Engineer: The target is ferrous iron transport protein A from Geovibrio.

Target sequence: MCSNFITAEGTICLADAKKGEKCEIAGFCKCCDRQSVRRLIDFGFIKGRTLEIVEDAGDGNLTVDLEGNRLCICGNLSSKINITPCRHRHGRHR

Starting minibinder: SPSFRAGSVRPVRKPGAKDENGNPIIFVELRSPSGFGFMSAVSAPKSPEAREALVRRVEREIRRALRSAGYEVDEELVREVLRRLRRLLQ

Structure prediction before any mutation:
């Protein structure tokens, strides 16, 4: 009984984010197994961190800037990461 | 253009991680000391045709990611990643 739809407080899947959006990692889909979550966390996908969508290559493949690191996420992974869109801040890069 | 230099290269089979059809999940990870990373998670299919299609898909994903990040594609790196992936699919 797993879902990657919008949850409380307006979270969405990373896979649904648009190029240029800034987002905060809210967690992982409940259907995501523990080993997959462990690998995502080790790769830098930690709740509370912000990211920006740099490129959408299609086929579910995204490139993000996660705290200064450029990460390409492919396959089913982007559908398992829940995010909250962030408001834009005045004149800030991040 | 700089050549990609991997800090780690790991197609990894997770024995306890499975998709809805019971197929194992394999992670393909590349990391660079420069801060570039690539991660793909794929279900290991049973049929030989689906396995070959998976290998080709992973190859395309890696090549695209390296080029998009501005790296020259290191053919030996790609070959090694795919060799390890094929071994895990056996």
């Amino acid at each position: 009984m797993c879902s990657n739809f919008i949850t409380a407080e307006g979270t969405i899947c990373l896979a649904d984010a648009k190029k240029g959006e800034k987002c905060e990692i809210a967690g992982f889909c409940k259907c995501c197994d523990r080993q997959s979550v462990r690998r995502l966390i080790d790769f830098g996908f930690i709740k509370g961190r912000t990211l920006e969508i740099v490129e959408d290559a299609g086929d579910g493949n995204l490139t993000v800037d996660l705290e200064g690191n450029r990460l390409c996420i492919c396959g089913n992974l982007s559908s398992k990461i829940n995010i909250t869109p962030c408001r834009h801040r005045h004149g800030r890069h991040r | 253009s700089p050549s990609f230099r991997a800090g780690s290269v790991r197609p990894v089979r997770k024995p306890g991680a499975k998709d809805e059809n019971g197929n194992p999940i394999i992670f393909v990870e590349l990391r660079s000391p420069s801060g570039f990373g690539f991660m793909s998670a794929v279900s290991a299919p049973k049929s030989p045709e689906a396995r070959e299609a998976l290998v080709r898909r992973v190859e395309r994903e890696i090549r695209r990611a390296l080029r998009s990040a501005g790296y020259e594609v290191d053919e030996e790196l790609v070959r090694e990643v795919l060799r390890r992936l094929r071994r895990l699919l056996q």

Analyst: All structures and binding effects here are computed, not measured.

Engineer: What does M39I do in the binder's second strand?

Analyst: Computed binding goes up, and this mutant becomes the baseline. Like methionine, isoleucine packs against target Arg39, Phe43 and Leu77 while its backbone hydrogen-bonds to Cys72 and Cys74. It trades target Leu40 for Ile73, and binder Arg31 gains a salt bridge to target Asp42. A beta-branched side chain probably suits this paired strand.

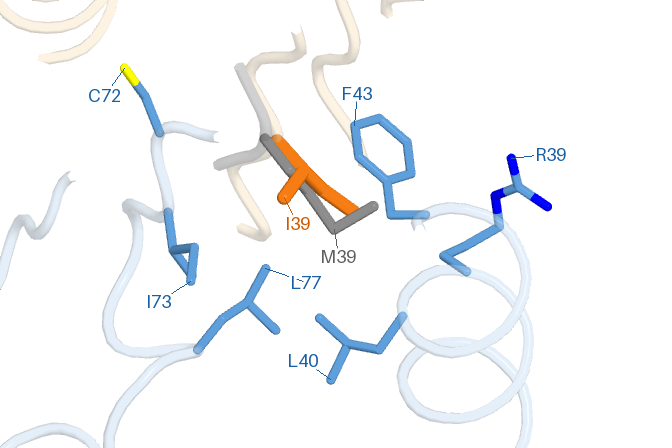
M39I, with the old side chain gray, the new one orange, and target Arg39, Leu40, Phe43, Cys72, Ile73 and Leu77 blue. These views use one predicted model apiece and draw its polar contacts as dashes; some don't hold up in repeat predictions, and the text doesn't count them.

Engineer: What about P33E, in a loop?

Analyst: Computed binding holds level, so the baseline stays. Neither residue makes lasting contact with the target.

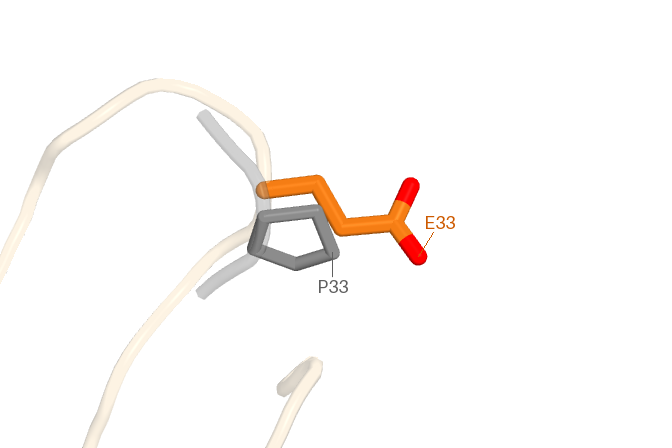
P33E, with no target residue near enough to draw.

Engineer: And K14Y, F38Y and E61Y together?

Analyst: Computed binding is about the same, and none is kept. The binder's loop residue 14 adds target Arg39 to its Gln35 contact, while binder positions 38 and 61 both lose target Cys74. Gains and losses may cancel.

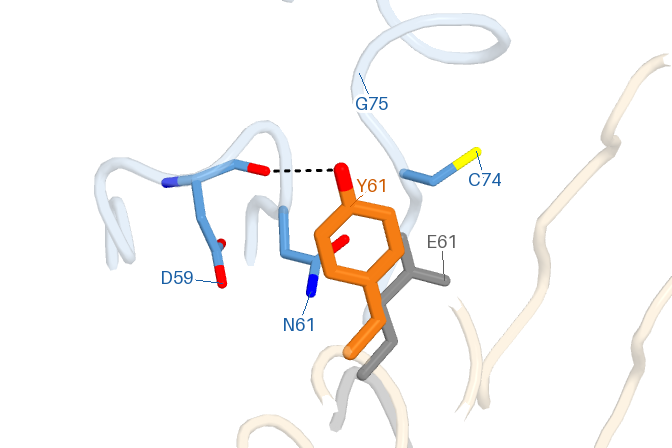
E61Y with target Asp59, Asn61, Cys74 and Gly75.

Engineer: How does F38S fare in the second strand?

Analyst: Computed binding goes down, so Phe38 stays. Its ring rests against target Cys72 and Cys74, whereas serine only grazes Phe43 and Cys72. Serine is probably too small to cover that patch.

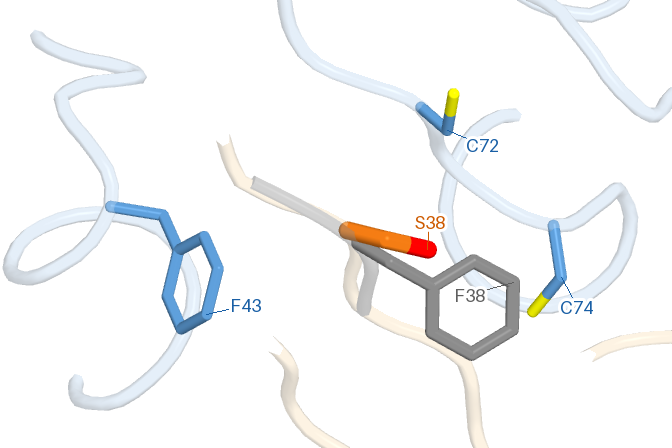
F38S beside target Phe43, Cys72 and Cys74.

Engineer: What happens with E29Q, F36Q and S68G?

Analyst: Computed binding goes down sharply, and the baseline stands. In the binder's first strand, position 29 swaps a salt bridge with target Arg39 for a hydrogen bond. Gln36 loses phenylalanine's packing against target Arg70 and Cys72, and Gly68 loses serine's hydrogen bond to target Glu55. Any of these could contribute.

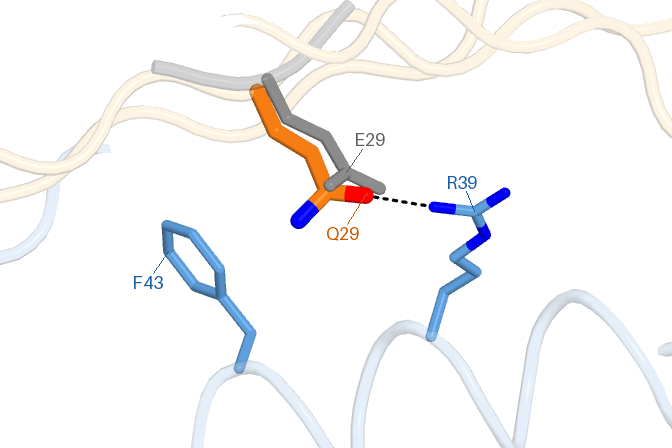
E29Q with target Arg39 and Phe43.

Engineer: And the loop substitution S34E?

Analyst: Computed binding hardly moves, so serine stays. As at binder position 33, neither side chain steadily engages the target.

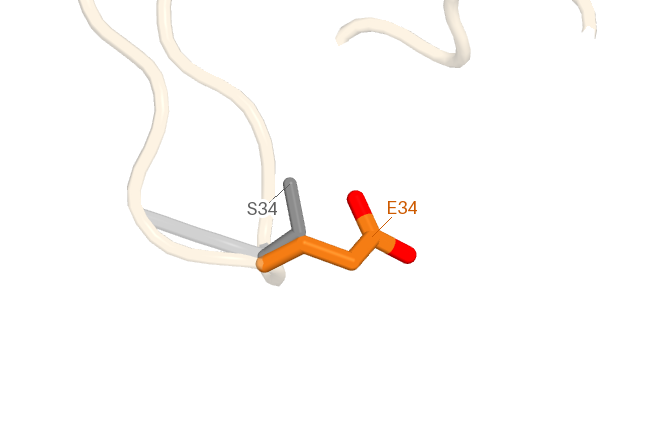
S34E, with no target residue within drawing range.

Engineer: What about combining F36D, E61Y and A69L?

Analyst: Computed binding goes up, and all three join M39I in the baseline. On the binder's first helix, Ala69 only brushes target Arg70, but leucine packs against Arg70, Leu71 and Cys72. Binder Asp36 gives up target Cys72 and hydrogen-bonds to the Arg70 backbone. Binder Tyr61 only skims target Asn61, where glutamate contacts Asn61 and Cys74. The added hydrophobic packing may help, but this mutant cannot apportion credit.

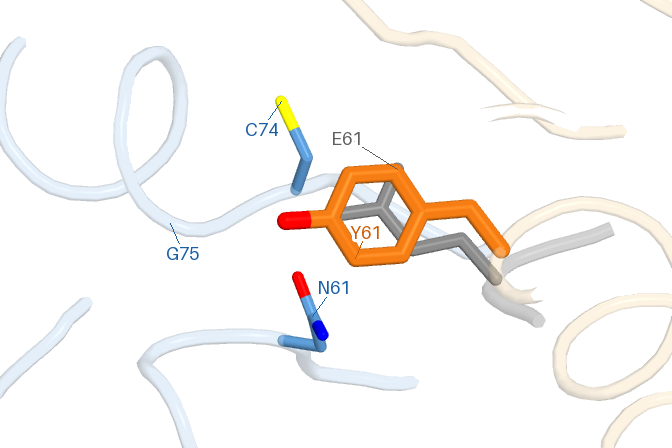
E61Y near target Asn61, Cys74 and Gly75.

Engineer: From there, what does L69R do?

Analyst: Computed binding goes down steeply, so leucine stays. Arginine still contacts target Arg70 and hydrogen-bonds to its backbone, but loses Leu71 and Cys72. A charged group seems a poor replacement on this nonpolar patch.

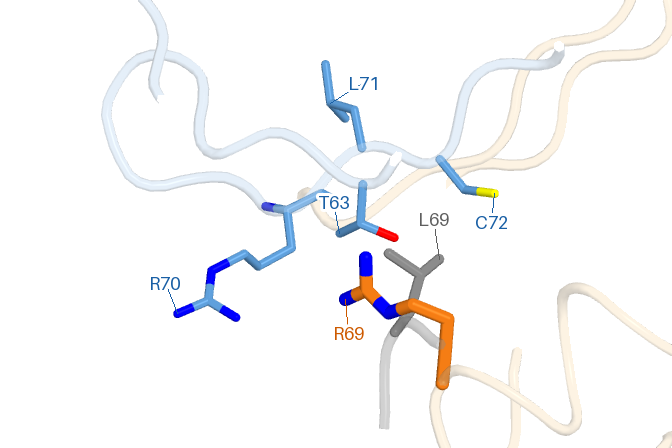
L69R with target Thr63, Arg70, Leu71 and Cys72.

Engineer: And L69Y?

Analyst: Computed binding again goes far down, and the mutant is dropped. Tyrosine keeps target Arg70 and hydrogen-bonds to the Cys72 backbone, but lacks leucine's packing against Leu71 and Cys72. The ring may be the wrong shape for that spot.

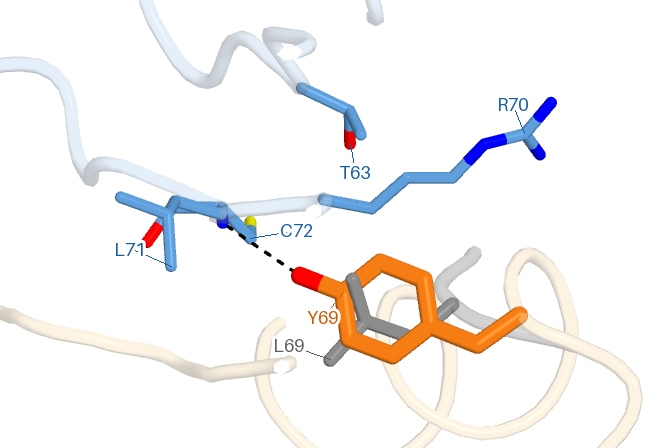
L69Y beside target Thr63, Arg70, Leu71 and Cys72.

Engineer: How about I39F?

Analyst: It sends computed binding down by a large margin, so Ile39 remains. The backbone hydrogen bonds persist, but phenylalanine touches target Leu40 instead of Ile73, as methionine does. Isoleucine outperforms both, suggesting that shape matters here beyond hydrophobicity.

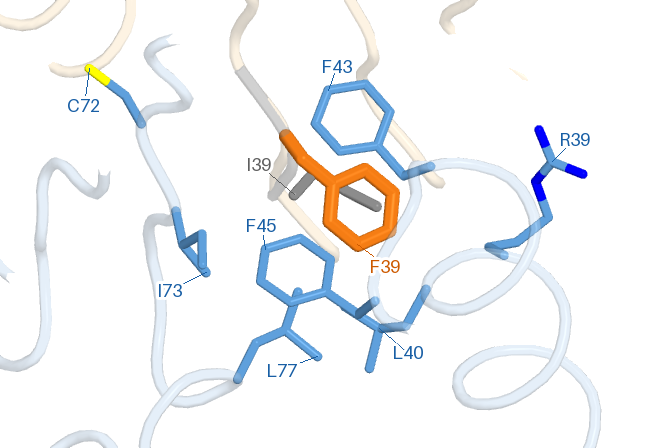
I39F among target Arg39, Leu40, Phe43, Phe45, Cys72, Ile73 and Leu77.

Engineer: What does D36N change?

Analyst: Computed binding is essentially unchanged, and Asp36 stays. Both residues lie against target Arg70 and hydrogen-bond to its backbone, so the negative charge appears dispensable.

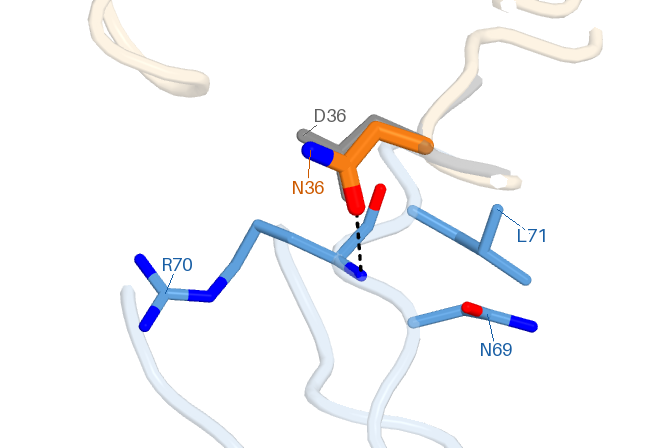
D36N with target Asn69, Arg70 and Leu71.

Engineer: And E75D, in the binder's second helix?

Analyst: Computed binding goes up, making this the new baseline. Neither acidic residue has a stable target contact. Binder Phe27 gains packing against target Leu77, but the contacts don't explain how shortening residue 75 helps.

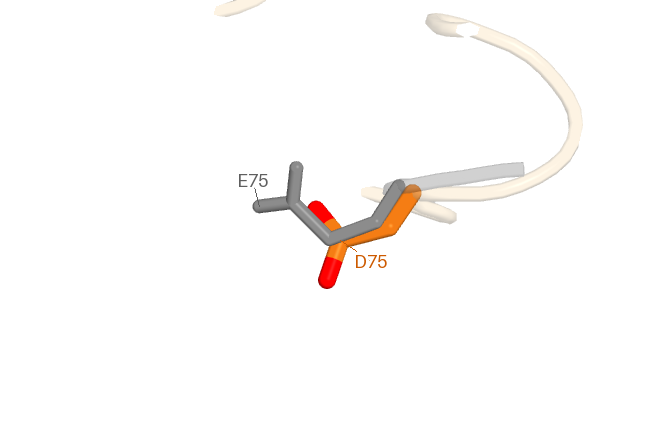
E75D, with no target residue close enough to show.

Engineer: What about Y61Q, in the first helix?

Analyst: Computed binding goes down, so tyrosine is retained. In the current baseline, binder Tyr61 packs against target Asn61 and Cys74 and hydrogen-bonds to the Cys72 backbone. Glutamine merely grazes target Asn61, probably lacking the ring's reach and surface.

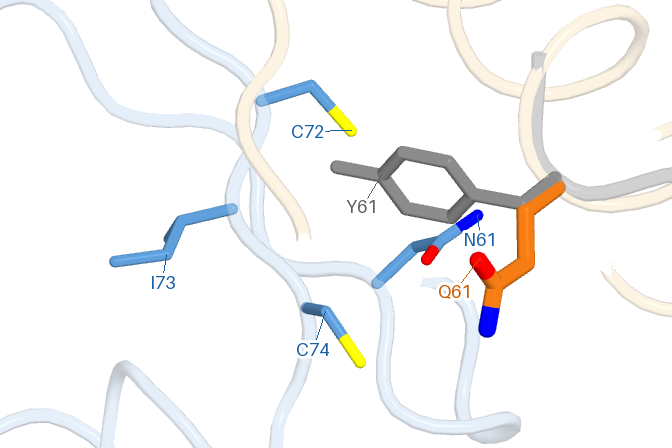
Y61Q with target Asn61, Cys72, Ile73 and Cys74.

Engineer: How does L30F do in the first strand?

Analyst: Computed binding stays about level, and the baseline keeps leucine. Either side chain makes only glancing contact with target Phe43, so the extra bulk seems to add little.

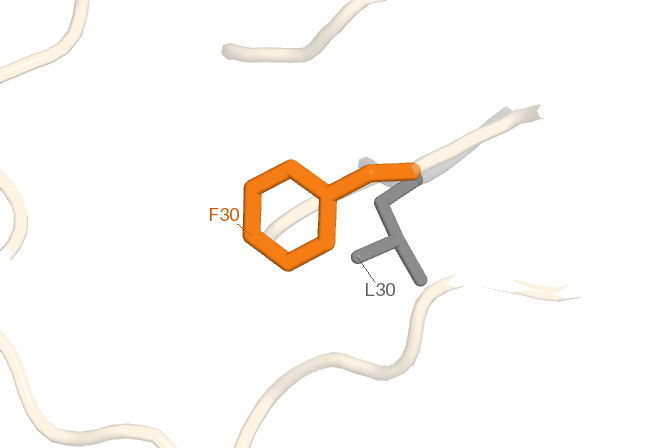
L30F, with no target residue near enough to appear.

Engineer: And L69M?

Analyst: Computed binding goes down, though less than with arginine or tyrosine, and leucine stays. Methionine holds on to target Arg70 and Cys72 but misses Leu71. All three replacements lose that contact, which suggests it is part of leucine's advantage.

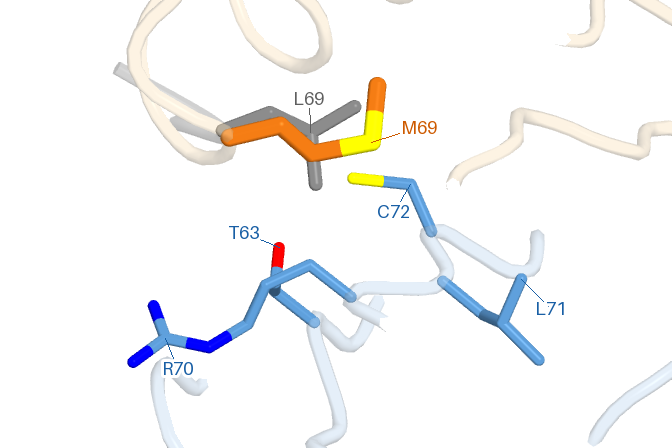
L69M near target Thr63, Arg70, Leu71 and Cys72.

Engineer: What does G37A do in the second strand?

Analyst: Computed binding goes down sharply, so glycine remains. Alanine preserves the backbone hydrogen bonds to target Arg70 and Cys72 and adds contact with Phe43. However, binder Arg31 loses its hydrogen bond to the target's Phe43 backbone, and binder Phe27 loses target Leu77. The methyl group may crowd a tight junction and shift its neighbors.

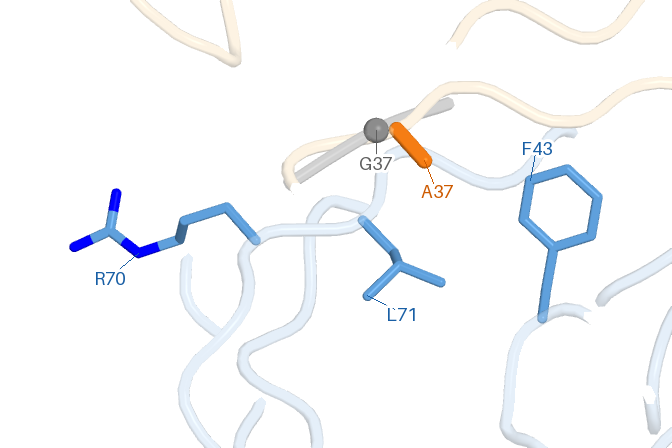
G37A beside target Phe43, Arg70 and Leu71.

Engineer: And Y61W?

Analyst: With tryptophan, computed binding goes down, and the baseline holds. The larger ring lies against target Cys74 and Gly75 but gives up Asn61 and the hydrogen bond to the Cys72 backbone. Glutamine also lacks that bond, so tyrosine's hydroxyl may matter.

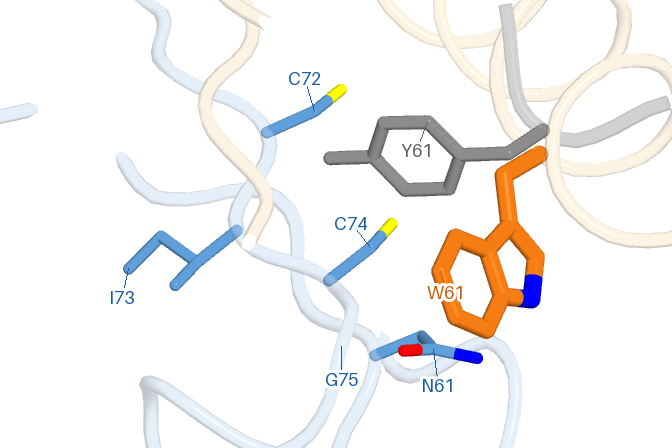
Y61W with target Asn61, Cys72, Ile73, Cys74 and Gly75.

Engineer: Which design comes out best overall?

Analyst: The one carrying M39I, F36D, E61Y, A69L and E75D. Its computed binding is far above the starting design's, and its interface is predicted with confidence.

Final sequence: SPSFRAGSVRPVRKPGAKDENGNPIIFVELRSPSGDGFISAVSAPKSPEAREALVRRVERYIRRALRSLGYEVDDELVREVLRRLRRLLQ

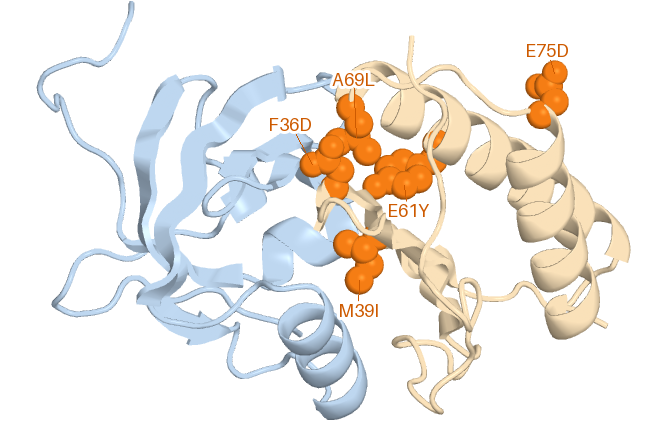
The final complex, with the target pale blue, the binder pale orange, and side chains that differ from the start as orange spheres.

Engineer: So what does this target want from a binder?

Analyst: The predictions favor a strand that pairs with the target backbone at Arg70, Cys72 and Cys74. On that binder strand, they prefer glycine at 37, an aromatic ring at 38, and isoleucine at 39 to meet target Phe43, Ile73 and Leu77. Aspartate and asparagine serve about equally at binder position 36.

On the binder's first helix, they favor leucine at 69 against target Arg70, Leu71 and Cys72, and tyrosine at 61 against target Asn61 and Cys74. The salt bridge from binder Glu29 to target Arg39 and the hydrogen bond from binder Ser68 to target Glu55 look worth keeping, though no mutant isolates either.

In the binder, the predictions argue against even a methyl at 37, serine at 38, phenylalanine at 39, glutamine or tryptophan in place of Tyr61, and longer, charged or aromatic replacements for Leu69. Glutamate at loop position 33 or 34 brings no computed gain.